User: The target is Plasmid stabilization system, from Paenibacillus.

Target sequence: MQVVWTKSAAQSFSKIESIHFSPQETAEYKLKLFMRIEEKVIRSGKLFPSRTYKDTYYIRIDRYIVSYEPSEDGSTYIITAFKHGRQASKF

Starting minibinder: SEEEFRQAGAAVEEIAGNLLRGNFDEARRLARRFERRFPRFVSTSLILAVAIDIAASRPEDRAAIDRVVRLVRRRFREEEADLRQ

Folding the sequences together gives this model.
Amino acid sequence: MQVVWTKSAAQSFSKIESIHFSPQETAEYKLKLFMRIEEKVIRSGKLFPSRTYKDTYYIRIDRYIVSYEPSEDGSTYIITAFKHGRQASKF
Amino acid sequence: SEEEFRQAGAAVEEIAGNLLRGNFDEARRLARRFERRFPRFVSTSLILAVAIDIAASRPEDRAAIDRVVRLVRRRFREEEADLRQ
Repeated sequence: MQVVWTKSAAQSFSKIESIHFSPQETAEYKLKLFMRIEEKVIRSGKLFPSRTYKDTYYIRIDRYIVSYEPSEDGSTYIITAFKHGRQASKF
Repeated sequence: SEEEFRQAGAAVEEIAGNLLRGNFDEARRLARRFERRFPRFVSTSLILAVAIDIAASRPEDRAAIDRVVRLVRRRFREEEADLRQ
């Protein structure tokens, strides 16, 4: 099982910043978060479906919500949204 | 196309080589070019940006640089395989 990102989701992830962390600390956090997201998407699979969108699933990690869809052949999960928890009320 | 995949792979290896040699400014320039040249490789462009930031912030940490280079290479191969289908 593989994981890929839409451009929109990748852009949202790239915008993570913290007023409490140096650029180095933020980069280390983002690498760890990236790996945790992909691992949790694979582990969670189809366990948590969206109430709104067909064939869409989500996970929560830290304060973020990550939405994803399986590819047609089932070999890939496509991360379609990455949002801060307050922005994810519409999942 | 097979030519696009070959060119993208060569670009990733050039960036990896610059990271291993400590040429982080050049790696960053090449990664920005990669994003423009190969827009289908969204995940690879994402991890390249993060990997270069880590490597540049720890220029003396060979283990950290080796780890992010391996991650970039693995992620590129996975995304390439997905795009071929």

Model: Every structure and every change in binding described here is predicted, not measured.

User: What does I54V do to the binder in the first round?

Model: It gives a predicted gain and becomes the parent, the design that further substitutions build on. On binder helix 3, isoleucine lies against target A27, E28 and L31, while valine keeps A27 and L31. These contacts do not explain the improvement.

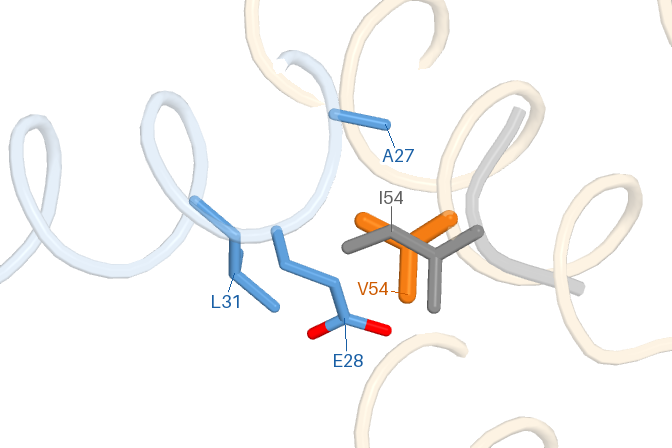
I54V beside target A27, E28 and L31, with the old side chain gray, the new one orange and target residues blue. These views use one predicted model apiece and draw its polar contacts as dashes; the text counts only contacts that most of the models share.

User: What about S43F?

Model: A large predicted loss, so S43 stays. This helix 3 serine hydrogen-bonds to the backbone of target W5, and with phenylalanine the binder cannot be placed reliably. The ring cannot make that bond and probably crowds the target strand.

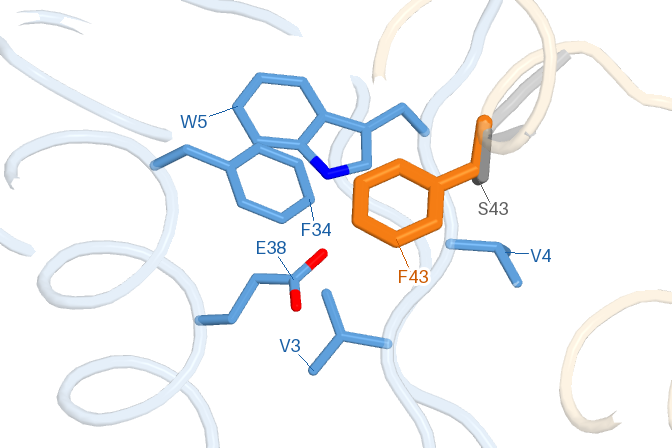
S43F laid onto the parent's pose, with target V3, V4, W5, F34 and E38.

User: And I47W together with S57R?

Model: The pair brings a large predicted loss and is dropped. In the parent's helix 3, I47 meets target F34 and S57 meets target Q24. The variant has no dependable binding position, and either substitution, or both, could be responsible.

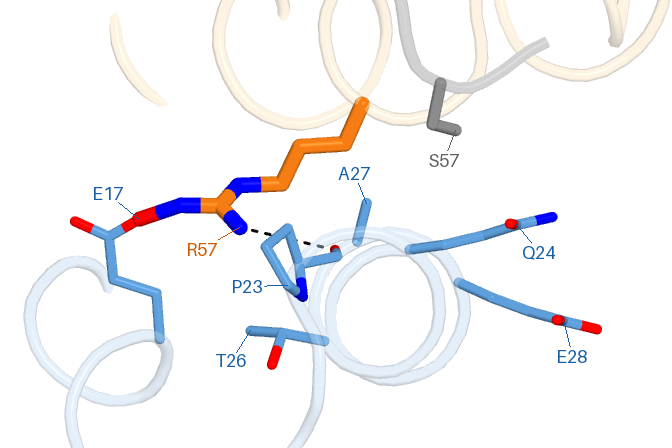
S57R near target P23, Q24, A27 and E28.

User: How does Q7E fare?

Model: Predicted binding is essentially unchanged, and the parent stands. Neither residue at this helix 1 position holds a lasting contact with the target, which probably explains why the added charge matters little.

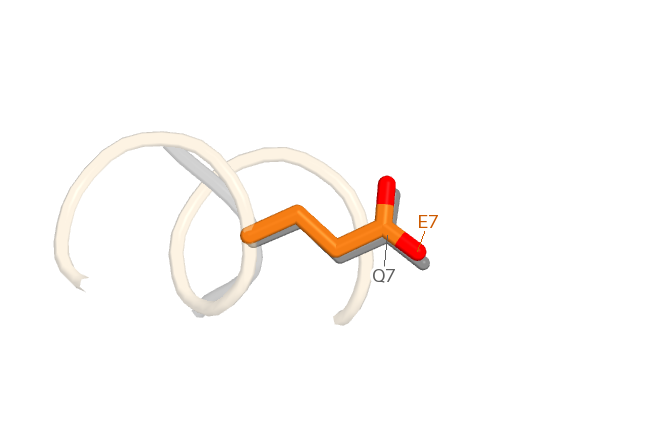
Q7E, with no target residue close enough to draw.

User: What happens with V50W?

Model: The predicted loss is large, so valine stays. From helix 3 it rests on target L31, whereas the tryptophan variant finds no clear way to dock. The bulky indole may not fit between the two proteins.

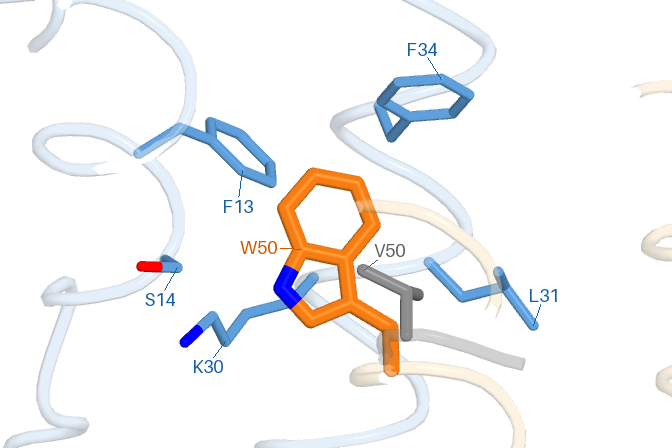
V50W among target F13, K30, L31 and F34.

User: What does A81Q do?

Model: It comes out level in predicted binding and is not kept. On helix 4, alanine only grazes target Q2, while glutamine hydrogen-bonds to it. Such a bond may simply replace bonds to water, with little net benefit.

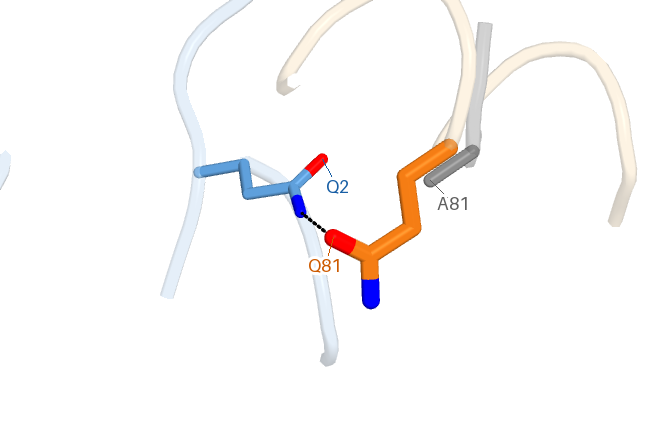
A81Q beside target Q2.

User: And D53F?

Model: This round ends in a large predicted loss, and D53 remains. The helix 3 aspartate merely brushes target A27, yet phenylalanine leaves the binder's placement uncertain. So light a contact does not account for the result.

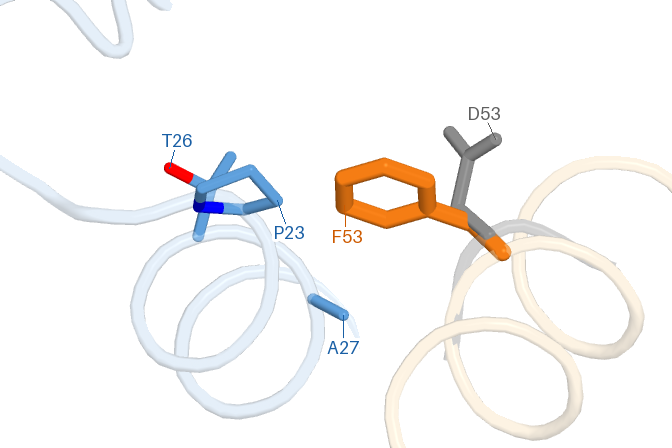
D53F near target P23, T26 and A27.

User: How about I47L?

Model: A predicted gain, and L47 joins the parent. Both isomers sit against target F34 from helix 3, so the contacts alone give no reason. Leucine branches farther from the backbone, which may suit the aromatic ring better.

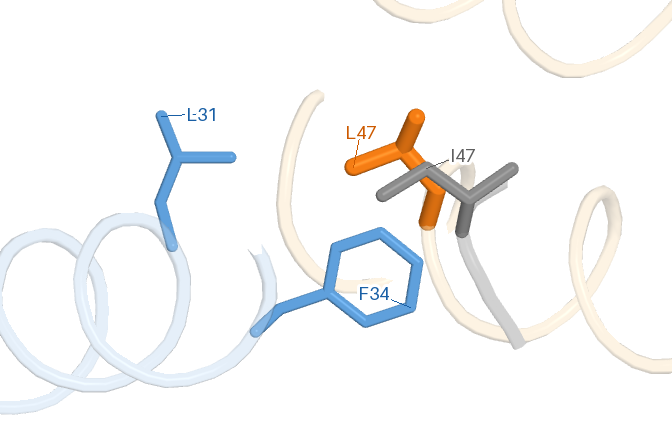
I47L with target L31 and F34.

User: What comes of R75K?

Model: It produces a large predicted gain and is carried forward. On helix 4, arginine forms a salt bridge with target E38 and a hydrogen bond to the backbone of target V3. Lysine keeps both and also leans on target F34. Its slimmer tip may fit this site more easily while supplying the same charge.

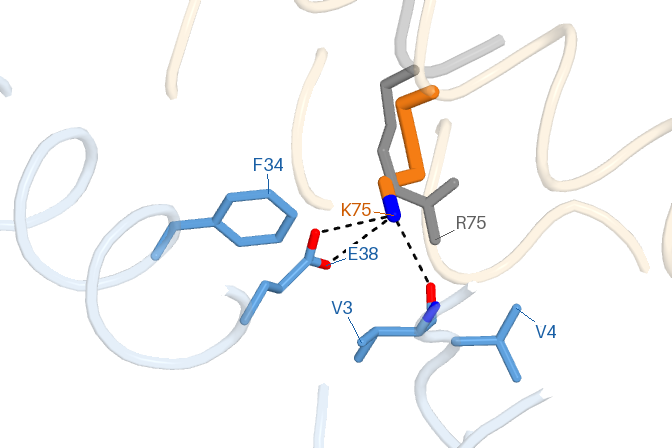
R75K with target V3, V4, F34 and E38.

User: And R67L?

Model: No real change is predicted, so R67 stays. This helix 4 arginine only skims target L31, and leucine makes no consistent contact. The position seems too peripheral for a hydrophobic side chain to help.

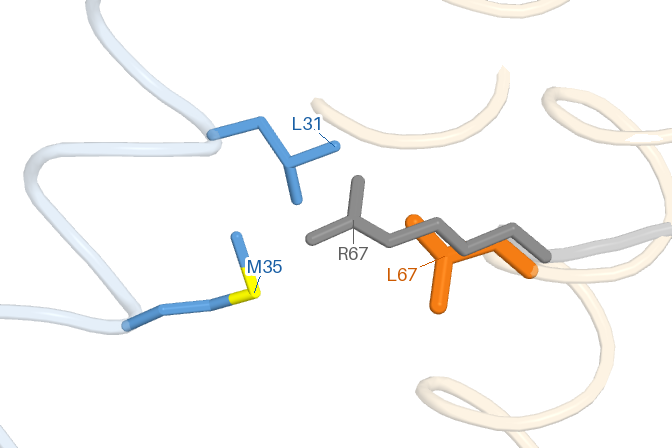
R67L near target L31 and M35.

User: What does V54M do?

Model: Predicted binding holds about steady, and the parent keeps valine. In this parent, V54 touches target A27, E28 and L31. Methionine retains E28 and L31, while binder K75 loses its contact with target F34. A longer side chain appears tolerated but unrewarded.

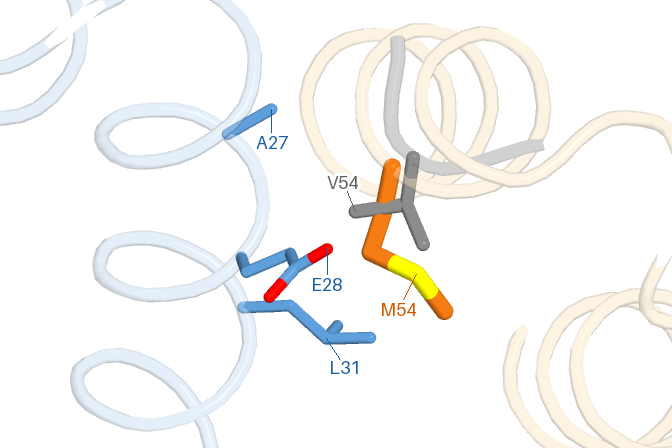
V54M beside target A27, E28 and L31.

User: How does L46I fare?

Model: It causes a large predicted loss and is set aside. Both residues reach from helix 3 to target W5, A10, F13 and F34, so a change of partners is not the cause. Isoleucine's branch next to the backbone may fit this largely aromatic pocket poorly.

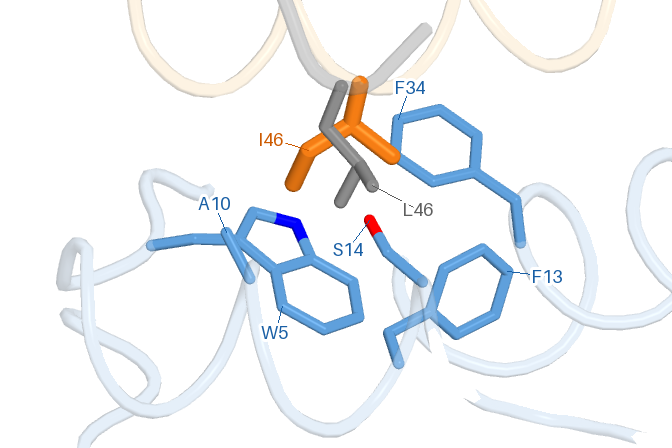
L46I among target W5, A10, F13 and F34.

User: What about V50S?

Model: A large loss is predicted, leaving the parent as it is. Valine here contacts target K30 and L31, but serine reaches only L31. A small polar group probably covers this nonpolar surface poorly and is costly to bury.

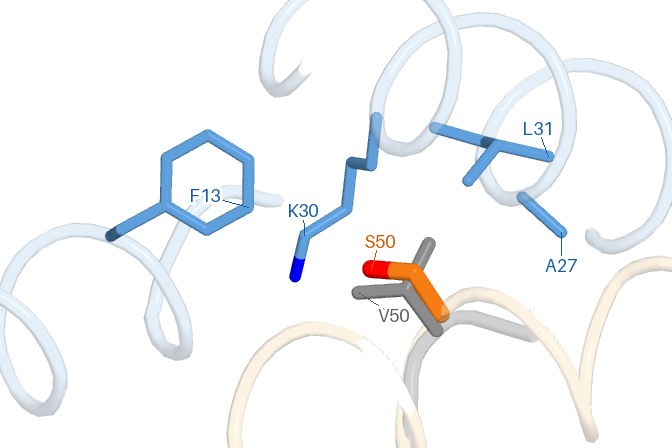
V50S with target F13, A27, K30 and L31.

User: And V50I together with D82V?

Model: Together they yield a predicted gain, and both enter the parent. Binder I50 keeps target K30 and L31 and adds F13 and F34. On helix 4, V82 trades the aspartate's hydrogen bond to target T76 for packing against target Q2, V4 and T76. Binder K75 loses touch with target F34. Broader nonpolar contact plausibly helps, but neither substitution can be credited alone.

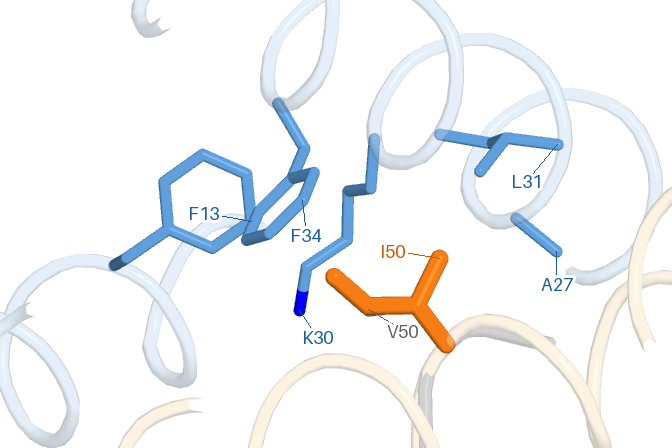
V50I among target F13, K30, L31 and F34.

User: What happens with V82F?

Model: The prediction is about even, so V82 is retained. Phenylalanine still meets target V4 and T76 but exchanges Q2 for I78. The ring seems to shift the contact patch without improving it.

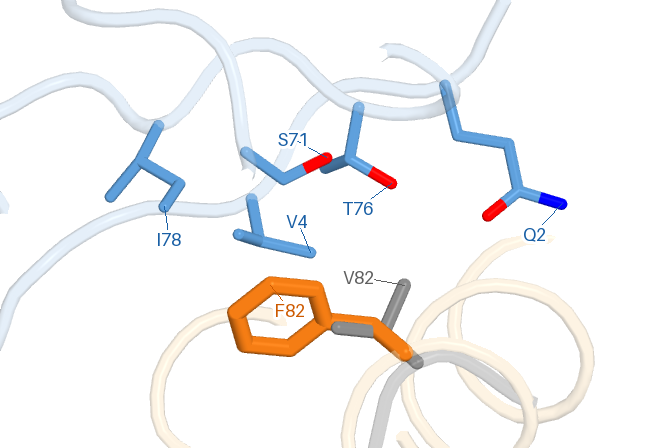
V82F with target Q2, V4, T76 and I78.

User: How about V54F?

Model: There is neither a clear predicted gain nor a loss, and valine stays. Valine contacts target A27 and L31 in this parent, phenylalanine contacts E28 and L31, and binder V82 slips away from target T76. Since both methionine and phenylalanine are tolerated, small size alone is unlikely to explain valine's edge over isoleucine.

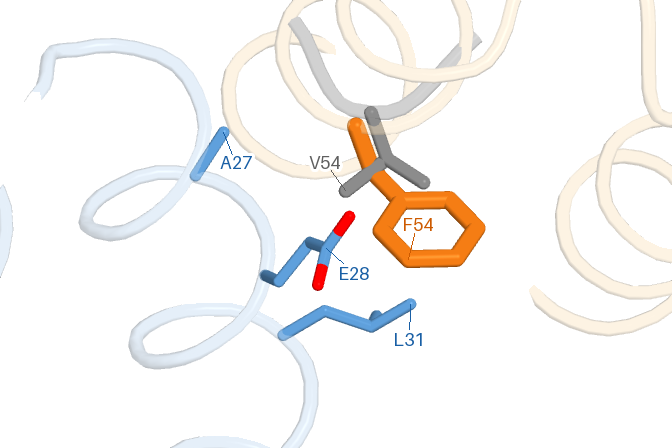
V54F beside target A27, E28 and L31.

User: Which design ranks highest overall?

Model: The one carrying I47L, V50I, I54V, R75K and D82V. It shows a large predicted gain over the start, with a confidently modelled interface.

Its sequence: SEEEFRQAGAAVEEIAGNLLRGNFDEARRLARRFERRFPRFVSTSLLLAIAIDVAASRPEDRAAIDRVVRLVRRKFREEEAVLRQ

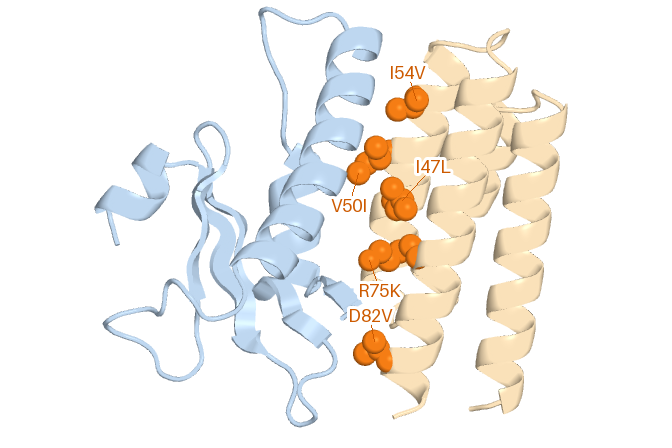
The whole final complex, with the target pale blue, the binder pale orange and side chains that differ from the start as orange spheres.

User: What does this target want from a binder?

Model: The predictions favor a helix with closely fitted aliphatic side chains over target W5, F13, L31 and F34. On the binder, that means leucine rather than isoleucine at 46 and 47, and a medium hydrophobic residue at 50. Isoleucine does well there when paired with valine at 82. Binder position 54 accepts valine, methionine or phenylalanine, and 82 accepts valine or phenylalanine.

Polar contacts flank this core. Binder S43 bonds to the backbone of target W5, and lysine is strongly favored over arginine at 75, joining target E38 and the V3 backbone. Binder R58 pairs with target E28, and binder V42 and L71 add packing, though no round varies these.

The predictions argue against phenylalanine at binder 43 or 53, isoleucine at 46, tryptophan or serine at 50, and I47W combined with S57R. The substitutions at binder 7, 67 and 81, on or beyond the interface's edge, make little predicted difference.